A loop tryptophan, next to a histidine, is the most distinctive residue at this site on the bacillithiol system redox-active protein YtxJ. The binders compared here were variants of a 68-residue helical minibinder. All structures and effects on binding were computed from a model's view of the interface, not measured.

Target sequence: MAQYREIDSIEQWNEALKGSTERPLVVFKHSTTCPVSANAHREFQEYLDSNAREDADYVLVKVIESRPVSNQIAEDTAVTHASPQILLVQNKEKVWTTSHWAITKEHITAVLD

Starting binder: SNEELEDFVEDVQDFLYRRSTENEGRVMKFYEENRHLSKEEFYRKMRKELPDIFDKETEDEVRRILRQ

Predicted starting complex, target first:
């Protein structure tokens, strides 16, 4: 069982990104205005509750409320914004990403296994 | 299920996220009121009721998304 940490500042993002040089970093971009995001968030939470690697770091950003952080993630990873969106980051580089209905517990498990 | 409309609206929302917070919100509210439409009916109604969001770039991108 693992837990995500919500980040809402550039400093928190920079710290998470730096940590990706030592541990896999999973970034979940969540939208309170996107009708699909509630489903993706449930899938992410189910992954964390059952199959999550405990040697990885998990963060969530609310893309409307923390738009500057969301924009910085897109710039730093070179991944065009989508919401919902999940990214796997290693050594400060995007390794995998998917979005919308493709965010499932099964995909997250397969990528992080 | 209305997954085609949901996918269309999500892609439009992702595009507007980069361009206009105001228009992003207007489309979301419009979607909440029109969940029952097909994506084509939704586009036609949005074009009619929210014409001011459709500058050339927005029209081109929304039509590209519609064809997906």
């Amino acid at each position: 069982m693992a837990q995500y940490r919500e980040i809402d500042s550039i400093e928190q993002w920079n710290e998470a990104l730096k940590g990706s040089t030592e541990r896999p970093l999973v970034v979940f971009k969540h939208s309170t205005t996107c009708p699909v995001s509630a489903n993706a968030h449930r899938e992410f939470q189910e992954y964390l509750d059952s199959n999550a690697r405990e040697d990885a770091d998990y963060v969530l950003v609310k893309v409307i409320e923390s738009r500057p952080v969301s924009n910085q993630i897109a710039e730093d990873t070179a991944v065009t914004h989508a919401s919902p969106q999940i990214l796997l980051v290693q050594n400060k580089e995007k390794v995998w990403t998917t979005s919308h209905w493709a965010i499932t517990k099964e995909h997250i498990t397969a990528v992080l296994d | 299920s209305n997954e085609e409309l949901e996918d269309f609206v999500e892609d439009v929302q992702d595009f507007l996220y980069r361009r206009s917070t105001e228009n992003e919100g207007r489309v979301m509210k419009f979607y909440e009121e029109n969940r029952h439409l097909s994506k084509e009916e939704f586009y036609r109604k949005m074009r009619k009721e929210l014409p001011d969001i459709f500058d050339k770039e927005t029209e081109d991108e929304v039509r590209r998304i519609l064809r997906q």

Helix 1 of the binder supplied most of the starting contacts, through D7, E10, D14 and Y17, while helix 2 added E24, M28 and Y31. Each step mutated the current lead, meaning the best design up to that point, and mutations were carried forward only when the variant beat it.

Step 1 combined D7A and D14L. The binder's D7 had hydrogen-bonded to target W101, while D14 lay against A82 and hydrogen-bonded to H100 and the S83 backbone. In the prediction, the variant looked like a far worse binder than the start. It could not be placed reliably on the target. Neither new side chain can form hydrogen bonds, a likely cause, though the two effects could not be separated.

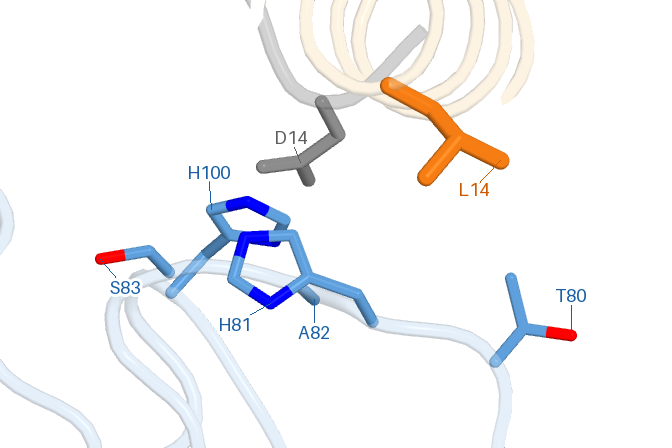
D14L is shown with target H81, A82, S83 and H100, with the old side chain gray, the new one orange and target residues blue. Each close-up shows one of several predicted models, with close polar atoms joined by dashes; a bond that most other predictions lack is treated as absent in the text.

Step 2 paired Y17N with Y31F. The binder's Y17 had nestled among target V63, I64, R67 and H81, hydrogen-bonding to S70, to the V63 backbone and, through its own backbone, to R67. Y31 had rested on target P35. The pair was predicted to impair binding severely, and no dependable complex emerged. Phenylalanine keeps a ring whereas asparagine gives one up, so Y17N was the likelier culprit, although it was not tested alone.

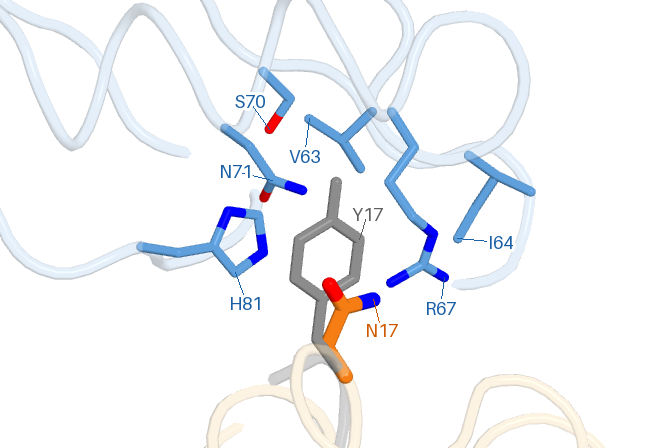
Y17N is overlaid on the earlier design's pose, near target V63, I64, R67 and H81.

Step 3 brought E3R and E10S into helix 1. E3 had no consistent partner, and E10 had pressed against target C34, V36 and H100. The modelled variant associated more readily than the start and became the current lead. R3 now lay against target W101, and S10 hydrogen-bonded to the S83 backbone. Elsewhere, binder Q13 gained a hydrogen bond to T33, and binder T21 met R67. Arginine often sits well on aromatic rings, and serine may have fitted close to the loop more easily than glutamate, so either could have helped.

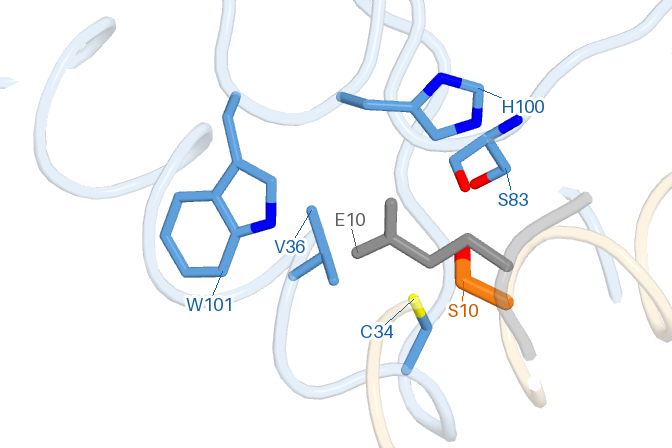
E10S is shown beside target C34, V36, S83 and H100.

Step 4 tried E6D and D7L, where E6 had touched target P35 and D7 still hydrogen-bonded to W101. Next to the current lead, this variant was predicted to bind better, and both mutations were kept. D6 stayed on P35 and L7 lay across both H100 and W101, while the contact between binder T21 and R67 disappeared. Covering the rings plausibly repaid the lost hydrogen bond, though E6D may have contributed.

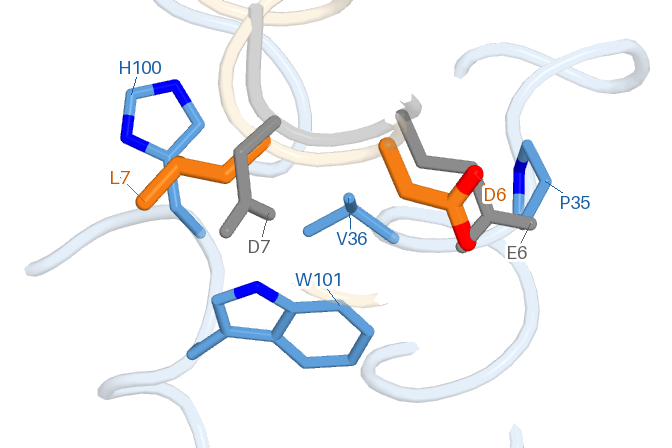
D7L and E6D appear with target P35, V36, H100 and W101.

Step 5 made Y31W and E32Y in helix 2. Y31 had sat on target P35, and E32 had only grazed T33. With these installed, the binder was expected to be roughly equivalent, so the lead stood. W31 still rested on P35, and Y32 found no lasting partner. The extra aromatic surface apparently had little more to cover.

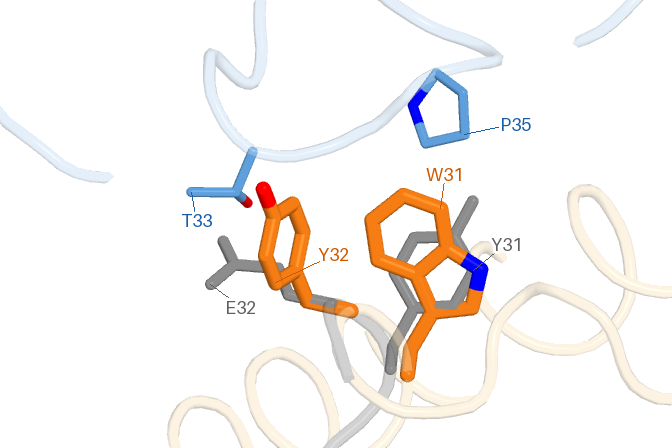
Y31W and E32Y are drawn next to target T33 and P35.

Step 6 looked at E24A with Y31R. E24 had formed a salt bridge with target R67, and Y31 had covered P35. The computed call was a large reduction in binding. The model found no convincing bound arrangement. Losing the charge pair, losing the ring on the proline, or both could have been responsible.

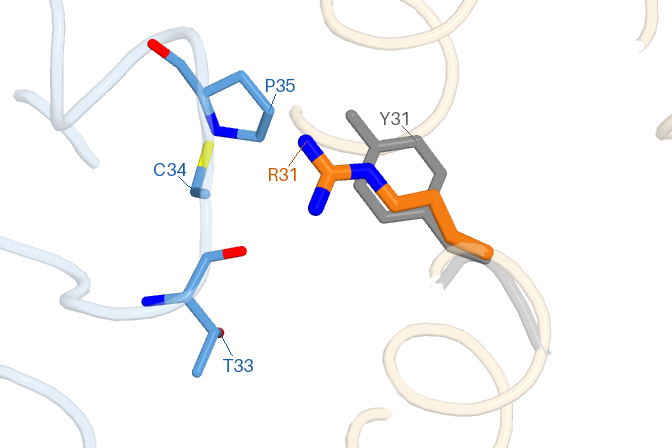
Y31R is overlaid on the earlier design's pose, near target T33, C34 and P35.

Step 7 was L7Y, replacing the leucine that spanned target H100 and W101. As modelled, it looked like a much poorer binder than the current lead. Y7 kept only W101, and binder R3 and D6 lost their contacts with W101 and P35. Further along the binder, R18 picked up target T80 and T21 regained R67. The bulky ring may have pushed the beginning of helix 1 out of place.

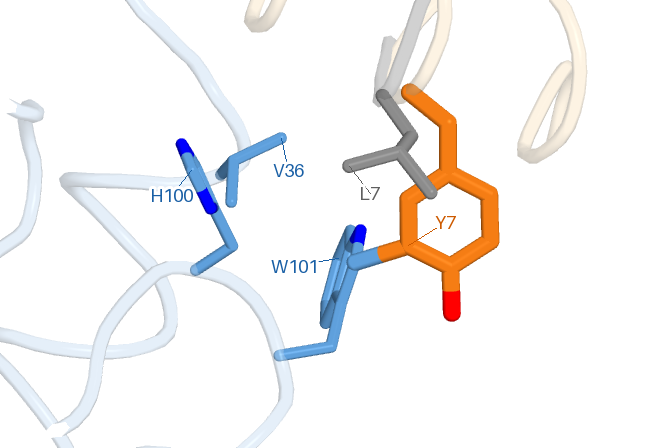
L7Y is shown with target V36, H100 and W101.

Step 8 tested E24A alone, at the glutamate paired with target R67. The prediction was that it badly impaired binding. No trustworthy placement was found, even with Y31 intact, which suggested that the salt bridge was an anchor. E24A was therefore enough to account for step 6, leaving the effect of Y31R unknown.

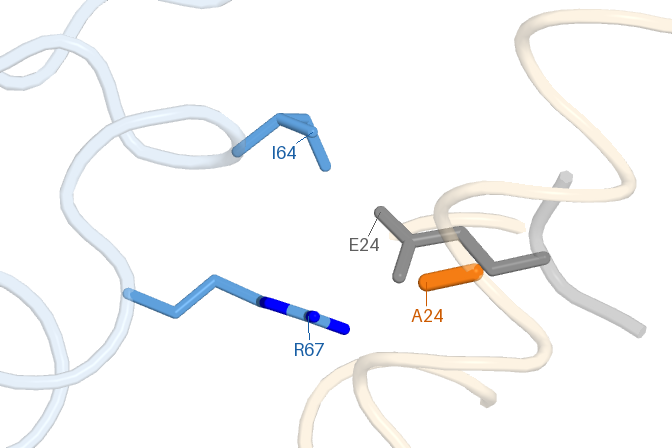
E24A appears beside target I64 and R67.

Step 9, L7E, put a charge in place of the leucine on target H100 and W101. The variant was computed to associate about as readily as the current lead, so L7 stayed. E7 touched only W101, and binder T21 again reached R67. Neither a hydrophobic side chain nor the H100 contact seemed essential here. Moderate size with enough reach may have mattered more.

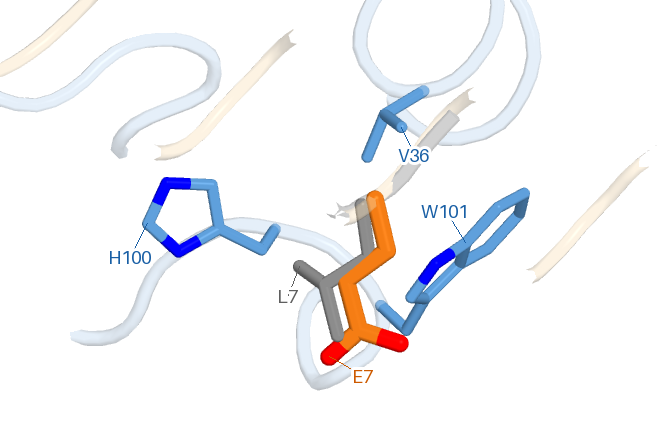
L7E is drawn with target V36, H100 and W101.

Step 10 was D11E, at a helix 1 position that had only brushed target H100. Compared with the current lead, the variant was predicted to bind better, and it took over. E11 also only brushed H100, so the contacts did not explain the gain. Glutamate generally suits helices better than aspartate, which is one possible reason.

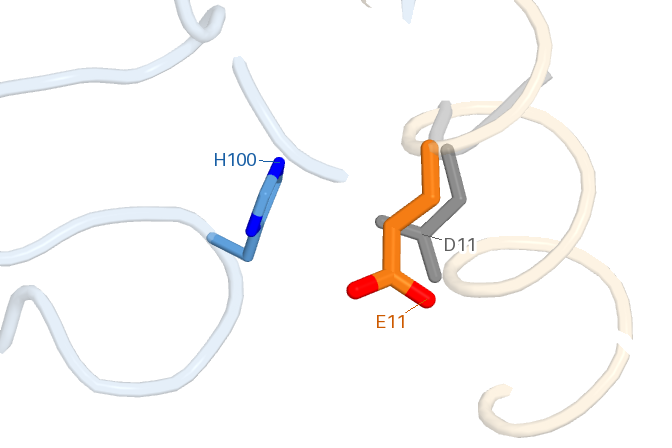
D11E is shown next to target H100.

Step 11 combined R3E and E11S. In the current lead, R3 lay on target W101 and hydrogen-bonded to it through the binder backbone, while E11 skimmed H100. With both mutations in, the binder was expected to be far inferior. Its position on the target became uncertain. Losing arginine from the tryptophan was a plausible cause, but the start had docked with E3, so E11S or the changed surroundings may also have mattered.

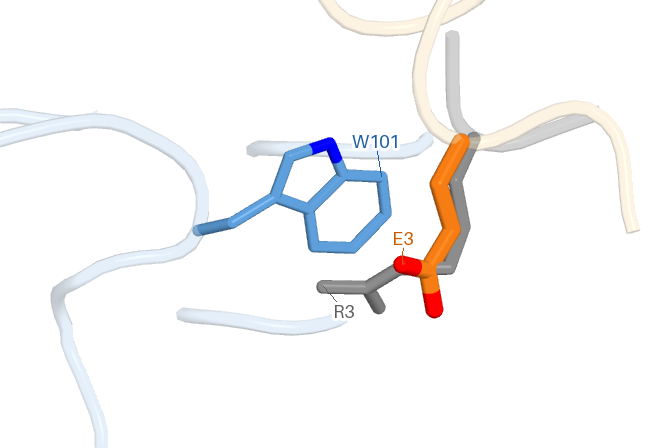
R3E appears alongside target W101.

Step 12 examined R3F and D14T, changing the arginine on target W101 and the aspartate that engaged A82, S83 and H100. Predicted binding fell steeply, and there was no reliable complex to inspect. Threonine probably could not reproduce the hydrogen bonds of a carboxylate. That fitted step 1, but in both cases a second mutation clouded the role of D14.

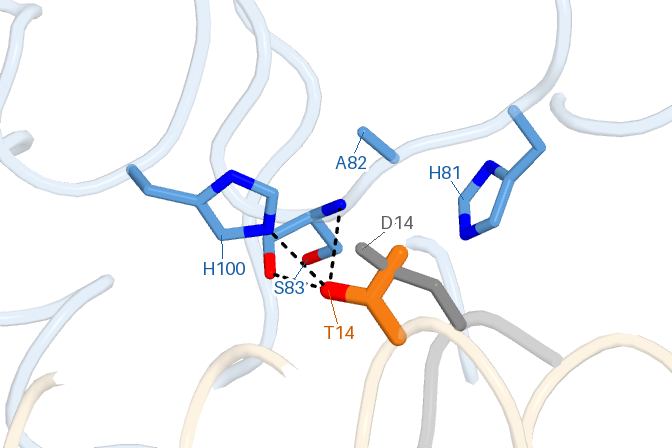
D14T is shown among target H81, A82, S83 and H100.

Step 13 made Y17Q, at the tyrosine held by target V63, I64, R67, S70 and H81. This looked like a worse binder than the current lead in the model. Of that network, Q17 had only a hydrogen bond to H81, while binder R18 moved against H81 and bonded to its backbone. These new contacts apparently could not replace a broad aromatic face.

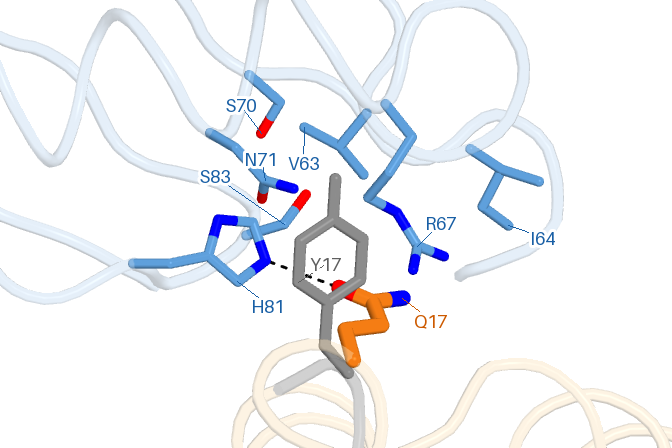
Y17Q is drawn with target V63, I64, R67, S70 and H81.

Step 14 paired E11Q with Y17W. E11 had been at the fringe of target H100, and Y17 among V63, I64, R67, S70 and H81. Together they made little predicted difference to binding, and neither was kept. Q11 stayed peripheral. W17 preserved the packing and the backbone bond to R67, and hydrogen-bonded to target N71 instead of V63 and S70. Unless the mutations offset each other, a large ring mattered more than its particular hydrogen bonds.

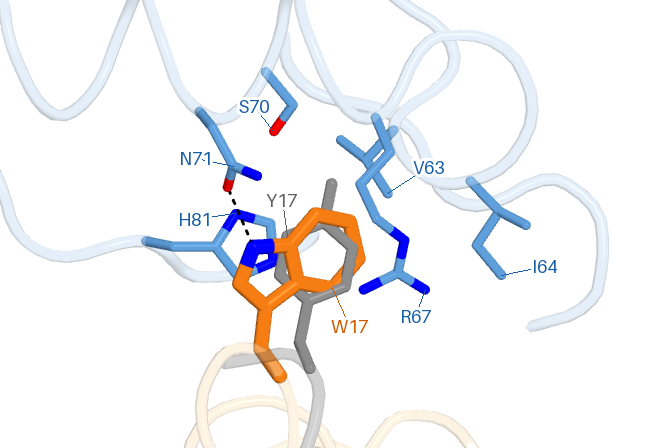
Y17W appears with target V63, I64, R67, N71 and H81.

Step 15 tried L7V and T21Q. L7 had covered target H100 and W101, and T21, in helix 2, had scarcely reached R67. The modelled variant associated less readily than the current lead. Q21 settled against R67, but V7 kept only W101, and the hydrogen bonds from binder R3 to W101 and binder S10 to S83 vanished. Short, beta-branched valine may have seated helix 1 poorly, though T21Q could not be cleared of blame.

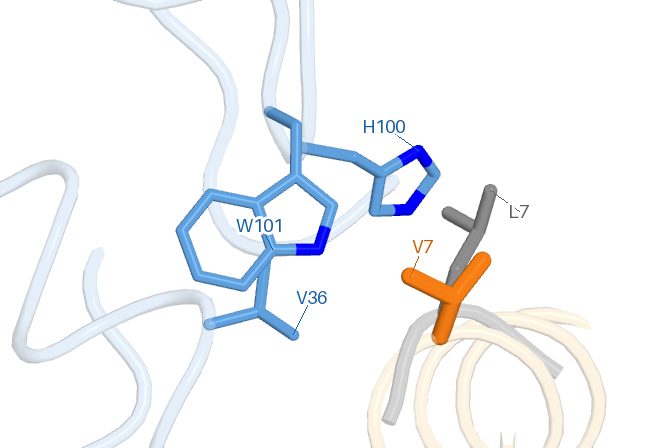
L7V is shown near target V36, H100 and W101.

Step 16 was E24I, at the salt bridge to target R67. Beside the current lead, it was predicted to bind far worse. I24 made only glancing contact with R67, and new contacts between binder R18 and target H81 did not compensate. Since alanine and isoleucine both fared badly, the missing negative charge was the likeliest explanation.

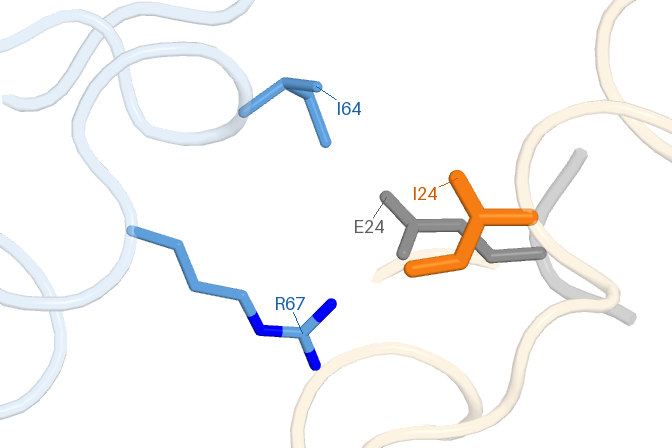
E24I is drawn beside target I64 and R67.

The best design overall was the lead from step 10, which carried E3R, E6D, D7L, E10S and D11E. It was predicted to bind far better than the start, with a confidently modelled interface.

Final binder: SNRELDLFVSEVQDFLYRRSTENEGRVMKFYEENRHLSKEEFYRKMRKELPDIFDKETEDEVRRILRQ

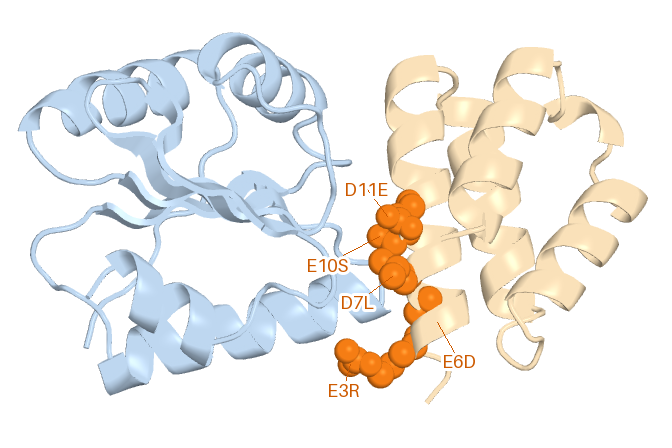
The whole final complex is shown with the target pale blue, the binder pale orange and side chains that differ from the start as orange spheres.

For this target, the predictions favored a large aromatic at binder position 17, tyrosine or probably tryptophan, against target V63, I64, R67 and H81, along with a glutamate at 24 to pair with R67. Single mutations supported the importance of both positions. On the weaker evidence of paired mutations, they also favored aspartate at 14 for H100 and the S83 backbone, serine at 10 for that same backbone, and arginine at 3 against W101.

Binder position 7 did best with a medium-sized side chain on W101, either leucine or glutamate, and position 11 preferred glutamate to aspartate for reasons the contacts left open. D6 and an aromatic at 31 covered target P35, with no sign that a larger ring helped. The changes to avoid, by these predictions, were a nonpolar residue at 24, a smaller polar one at 17 and tyrosine at 7, and less certainly valine at 7 or the loss of D14 or R3.